Designing a nanobody against a bacterial cupin

The target is a bacterial cupin type-2 domain-containing protein, possibly one domain of a longer chain: MAHPYRLVTSRARIPVPGGKLIEELFGRVNTGTEGFSLAHMVAPPGWSEPAQTPSFGELTLVIRGRVRAEIAGETVDVSAGQALWTEPDQRVRYSNPFDEESEYFALCIPAFAPDLARRDAE

The starting binder is a nanobody: QVQLVESGGALVQPGGSLRLSCAASGFTLRGAILRWYRQAPGKEREWVAGMLLNGGSTSYEDSVKGRFTISRDDARNTVYLQMNSLKPEDTAVYYCNVIKRRDYWGQGTQVTVSS

The site is mostly loop, comprising target S10, A12 to P15, R28 to G32, E34, F112 and A113, with P114 to L116 in a helix. At the start, the nanobody's CDR1 loop and framework meet the stretch around target R28, CDR2 reaches target R13, I14 and N30, and CDR3 touches target R28 and D115. Residues are numbered sequentially along each chain, not by an antibody scheme.

Every structure and outcome here comes from computation, not from an experiment. Each design mutates the nanobody and is compared with the best so far, called the working design.

1. What do S59T, K100R and R101Q do together? In CDR2, S59 hydrogen-bonds to target N30. In CDR3, K100 grazes target D115, while R101 rests against it and bonds to it through the backbone. Prediction: binding is improved, and this becomes the working design. R100 forms a salt bridge with target D115, Q101 keeps the backbone bond, and T59 contacts target A12, V29 and N30, bonding to the V29 backbone. Arginine's long reach and broad charged tip plausibly suit the aspartate, though the three mutations share the credit.

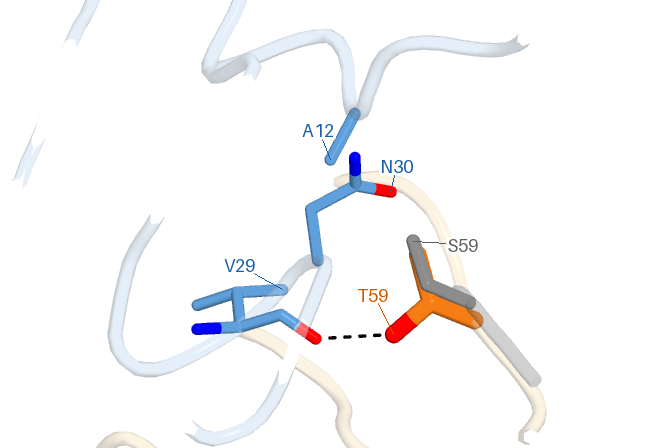
S59T beside target A12, V29 and N30, with the old side chain gray, the new one orange and target residues blue. Here and below, any dashes link polar atoms that lie close in one sampled model; the text goes by what most predictions agree on, which may be fewer bonds.

2. How does the nanobody fare with L53F and R100S? L53, in CDR2, has no lasting target contact, and R100 pairs with target D115. Prediction: binding is greatly reduced, with no reliable model of the complex. Serine is too short and uncharged to replace the salt bridge, a likely cost, although F53 may contribute.

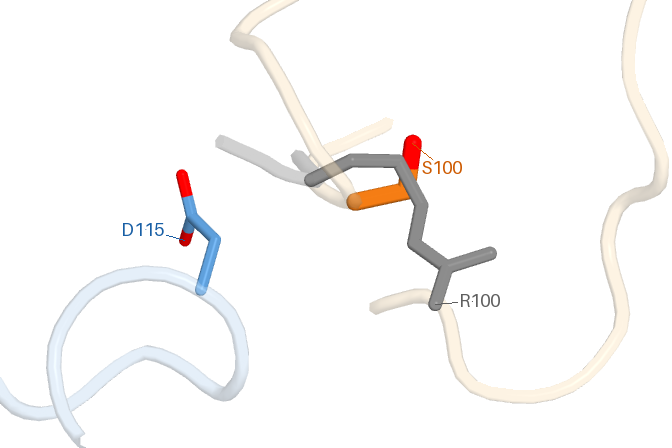
R100S near target D115.

3. What follows from S57T and R100N? S57, in CDR2, lies against target A12 and hydrogen-bonds to the R13 backbone; R100 holds target D115. Prediction: this is a far poorer binder, and its position on the target is uncertain. Asparagine removes the charge pairing, while threonine's extra methyl may crowd a close backbone contact.

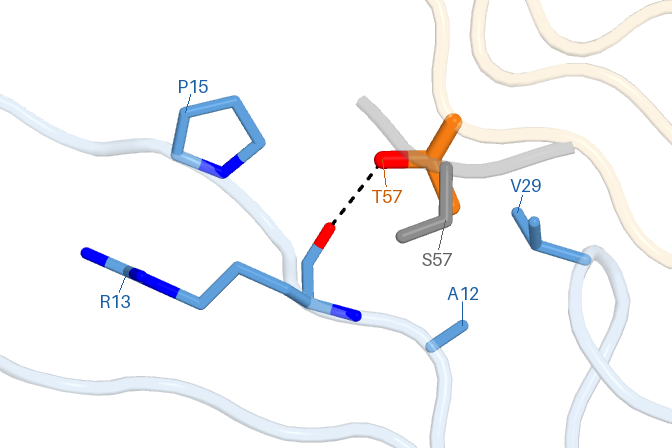
S57T among target A12, R13, P15 and V29.

4. Is anything gained or lost with I33R and R100K? I33, in CDR1, nestles among target R28, V29, A113 and P114, and R100 is the partner of target D115. Prediction: binding is much weaker, and no dependable pose emerges. R33 would bring a positive charge into a largely nonpolar patch beside target R28. Lysine keeps the charge at 100, but it only grazed the aspartate in the starting nanobody.

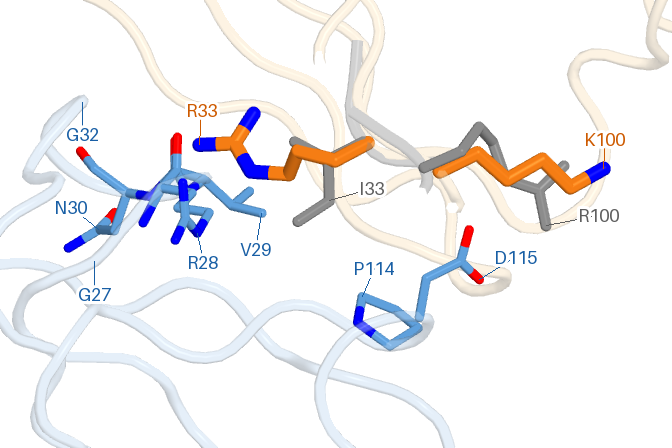
I33R and R100K overlaid on the earlier pose, with target R28, V29, P114 and D115.

5. What happens with G55D, S57G and I99G? G55, in CDR2, brushes target P15, S57 bonds to the target R13 backbone, and I99, in CDR3, leans on target R28. Prediction: the set is strongly deleterious, leaving the binding mode unresolved. The new glycines remove a hydroxyl and a hydrophobic surface and may loosen both loops, while aspartate could restrict the backbone at 55.

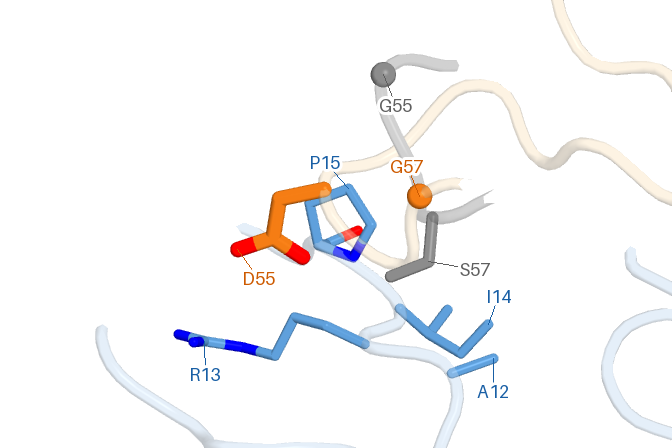
S57G and G55D placed on the earlier pose, beside target A12 to P15.

6. Where do G50Q and R100N lead? G50, in CDR2, makes slight contact with target V29, and R100 bridges to target D115. Prediction: binding falls sharply, with no trustworthy placement. Glutamine may not fit where glycine sat, and asparagine again gives up the salt bridge, so either could be responsible.

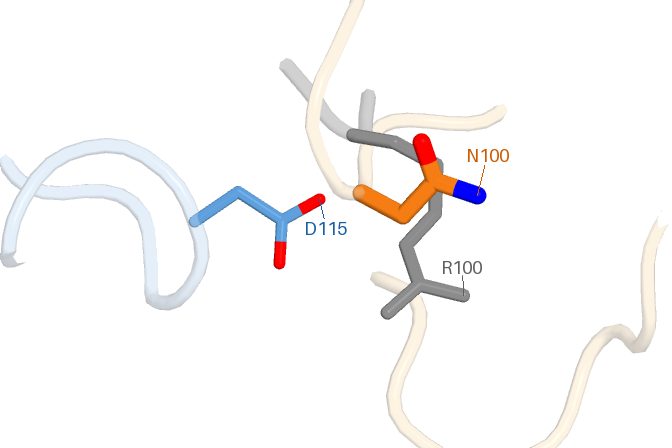
R100N set onto the earlier pose near target D115.

7. How about G55I with R100H? G55 sits at the edge of target P15, and R100 pairs with target D115. Prediction: the design binds far more weakly and lacks a convincing pose. Histidine is shorter than arginine and mostly neutral, so it is probably a poor partner for aspartate. Branched isoleucine may also strain the CDR2 loop.

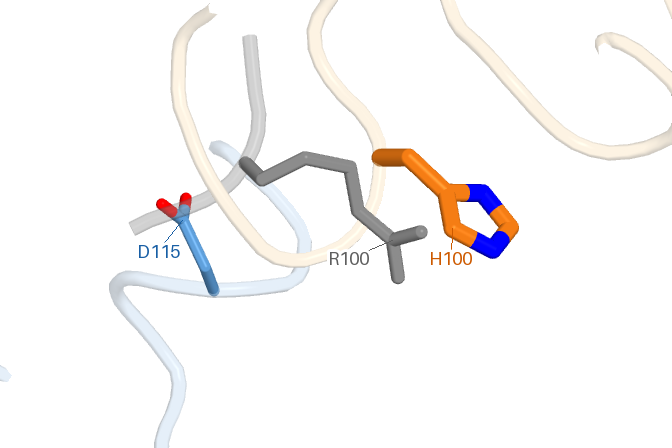
R100H alongside target D115.

8. What is the effect of R35W and R100K? R35, in CDR1, lies against target R28 despite their like charges and forms a salt bridge with target E34. R100 forms the one with target D115. Prediction: binding is greatly reduced, and the complex cannot be modelled reliably. Tryptophan removes the repulsion, but it also forfeits the E34 pairing and adds bulk, while lysine may weaken the other bridge.

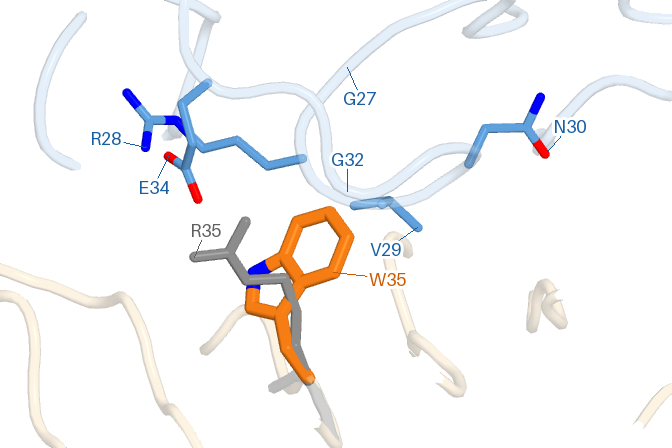
R35W superimposed on the earlier pose, with target R28, V29, N30 and E34.

9. What do I33T and G56L bring? I33 touches target R28, V29, A113 and P114, whereas G56, in CDR2, only skims target R13 and P15. Prediction: a much poorer binder results, with no settled pose. Threonine is smaller and more polar than isoleucine, so, like arginine, it may suit this patch badly. An effect of L56 cannot be excluded.

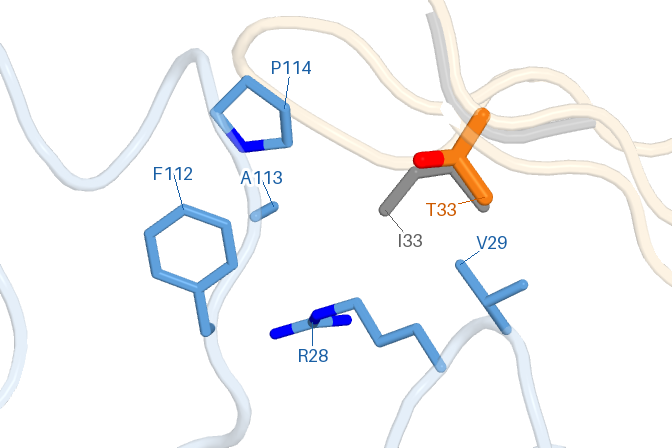
I33T laid over the earlier pose, among target R28, V29, A113 and P114.

10. How do T58A and T59S compare with the working design? T58, in CDR2, has no persistent target contact; T59 touches target A12, V29 and N30. Prediction: binding is greatly improved, and both mutations are carried forward. The restored S59 hydrogen-bonds to target N30, while A58 still makes no steady contact. Binder L52 gains target P114 and binder N54 gains target P15, although binder Y37 loses its bond to target E34. Smaller side chains may let CDR2 settle differently, and the result suggests that T59 was not the source of the first design's gain.

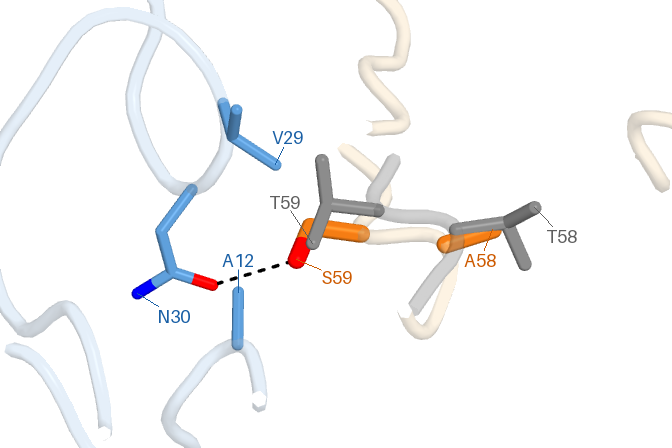
T59S and T58A with target A12, V29 and N30.

11. What comes of G55A, S59I and I99L? G55 is just in reach of target P15, S59 bonds to target N30, and I99 rests on target R28. Prediction: binding is far weaker, without a credible pose. Isoleucine cannot make serine's side-chain hydrogen bond, and even the modest changes at 55 and 99 could disturb loop shape.

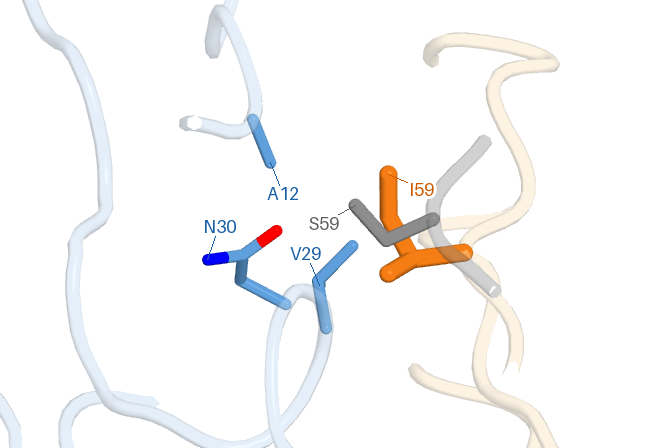
S59I next to target A12, V29 and N30.

12. What about N54Y, S59N and I99Y? N54, in CDR2, lies on target P15, S59 bonds to target N30, and I99 meets target R28. Prediction: the combination is strongly deleterious. Y54 hardly reaches target P15, N59 touches target A12 and N30 without the hydrogen bond, and binder L52 loses target P114. Y99 adds contact with target A113, but this apparently cannot offset the losses along CDR2.

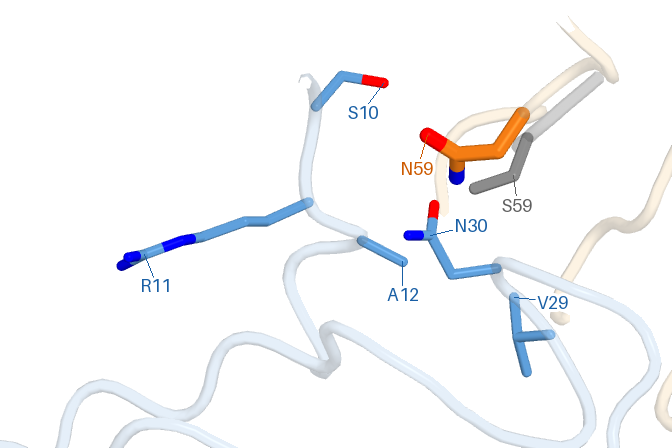
S59N with target A12, V29 and N30 nearby.

13. Which way do G56E and Q101R move binding? G56 lightly touches target R13 and P15, and Q101 bonds to target D115 through its backbone. Prediction: binding is reduced. E56 remains peripheral and R101 keeps the backbone bond without adding a salt bridge. Binder N54 loses target P15, but the contacts do not reveal which mutation is responsible.

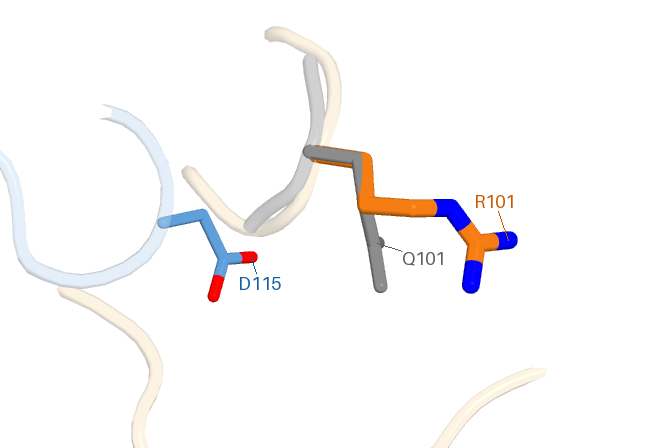
Q101R beside target D115.

14. What results from G50Y, N54W and S57W? G50 is close to target V29, N54 contacts target P15, and S57 bonds to the target R13 backbone. Prediction: binding drops steeply, and no pose can be trusted. Three large rings replace small residues in one loop, probably more than the space against the target allows.

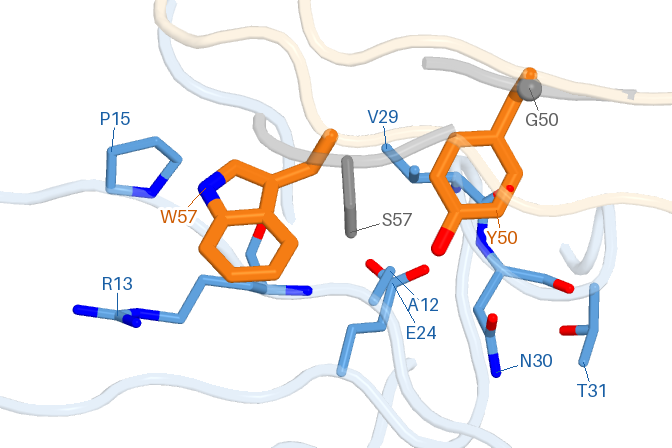
S57W and G50Y mapped onto the earlier pose, with target A12, R13, V29 and N30.

15. How do L52W, G56Q and S57G perform? L52, in CDR2, spans target I14 and P114, G56 skims target R13 and P15, and S57 bonds to the R13 backbone. Prediction: this is a much poorer binder. W52 adds target V29 and F112, Q56 meets target P15, and binder L53 reaches target P114. However, G57 loses the hydrogen bond and binder N54 leaves target P15. Extra contacts need not mean a better fit, and the loop may be displaced.

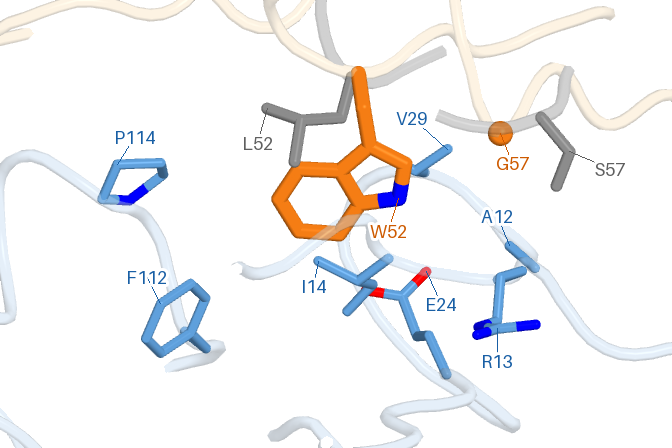
L52W and S57G among target R13, I14, V29, F112 and P114.

16. What happens under R100S and Q101R? Both old residues engage target D115, R100 by a salt bridge and Q101 by a backbone hydrogen bond. Prediction: binding is greatly reduced. Both new residues merely graze the aspartate, and binder L52 loses target P114. An arginine one position along apparently cannot stand in for R100.

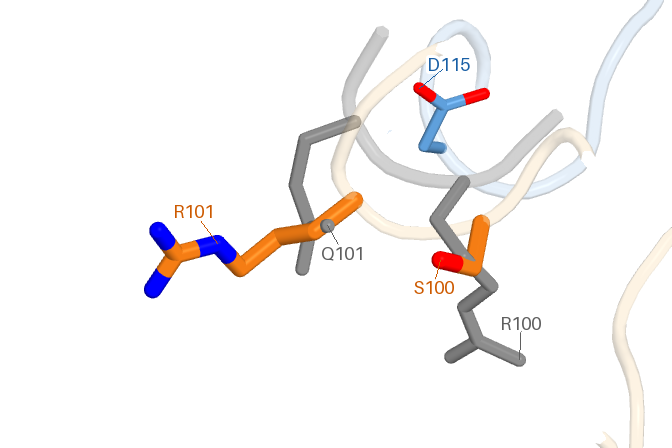
R100S and Q101R with target D115.

17. What do L53F and Q101R do as a pair? L53 has no steady partner, and the Q101 backbone bonds to target D115. Prediction: the design binds much more weakly. F53 finds no steady partner either, and R101 keeps the bond. Binder L52 gains target V29 while binder N54 loses target P15. These small shifts do not explain so large a drop.

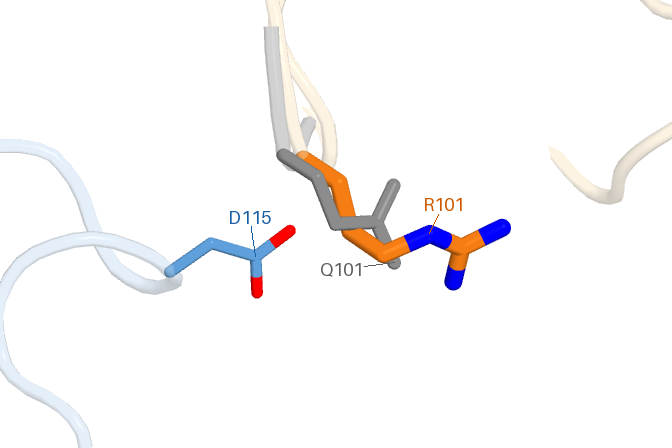
The Q101R mutation near target D115.

18. And what of L53F with G56E? L53 makes no lasting contact, and G56 barely meets target R13 and P15. Prediction: binding is improved, making this the working design. F53 settles on target I14 and P15, E56 contacts P15, and binder R35 gains contact with target R28. Binder L52 gives up target I14, and binder S57 loses a bond to the target R13 backbone, though the two backbones are hydrogen-bonded. An aromatic ring plausibly suits the nonpolar isoleucine and proline. Each mutation fared worse when paired with Q101R, which points to R101 as the liability, unless F53 and E56 need each other.

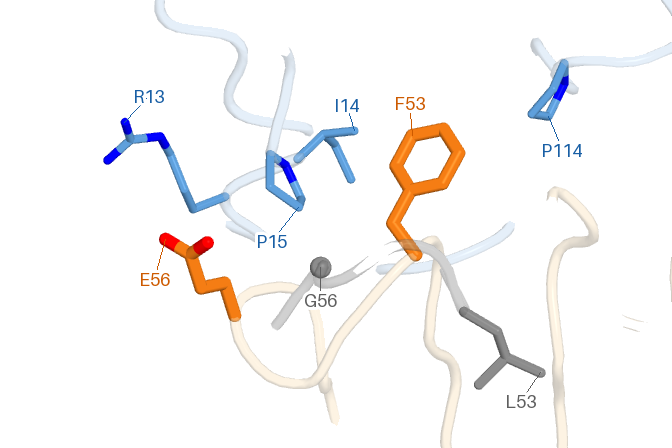
L53F and G56E beside target R13, I14, P15 and P114.

19. What is the outcome of R35G and S57R? R35 pairs with target E34, lies against target R28 and bonds to its backbone. S57 shares a backbone hydrogen bond with target R13. Prediction: binding is far weaker, with no reliable pose. Glycine removes all of R35's side-chain contacts, and R57 would put bulk and positive charge near target R13.

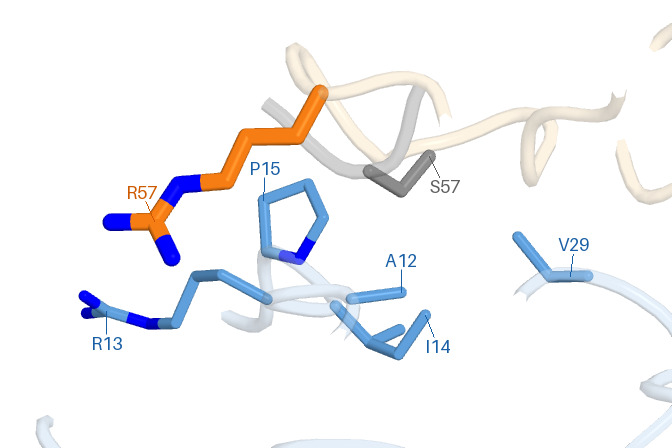
S57R overlaid on the earlier pose, with target A12, R13, I14 and P15.

The best nanobody overall is design 18, which has a confidently modelled interface and is predicted to bind far more tightly than the start. It carries L53F, G56E, T58A, K100R and R101Q: QVQLVESGGALVQPGGSLRLSCAASGFTLRGAILRWYRQAPGKEREWVAGMLFNGESASYEDSVKGRFTISRDDARNTVYLQMNSLKPEDTAVYYCNVIRQRDYWGQGTQVTVSS

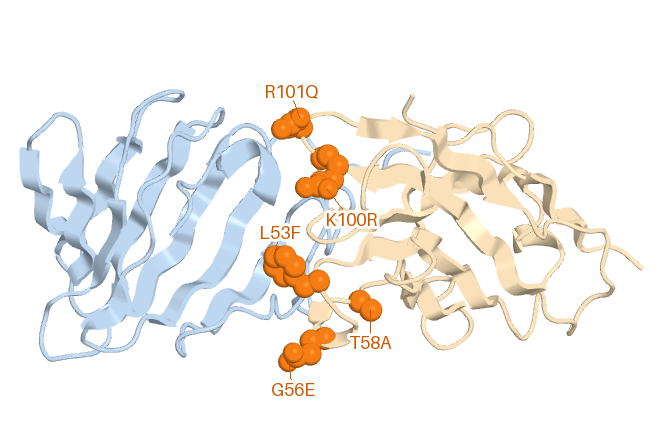
The final complex, with the target pale blue, the nanobody pale orange and side chains that differ from the start as orange spheres.

What does this target want from a binder? The predictions favor arginines at binder 35 and 100, pairing with target E34 and D115, and glutamine rather than arginine at 101. They favor nonpolar side chains in between, with binder I33 against target V29, A113 and P114, and binder I99 on target R28. In CDR2, they favor L52 on target P114, F53 on target I14 and P15, and N54 and E56 around P15, with small residues at 57 to 59, notably serines by target R13 and N30. Framework residues Y37, W47 and K65, never varied, complete the interface at target E34, N30 to G32, and S10, respectively.

The predictions disfavor giving up either salt bridge, placing polar or charged residues at binder 33, replacing I99 or the glycines at 50 and 55, and adding bulk at 57 or 59. Because every design changes several residues at once, these preferences are inferences from combinations.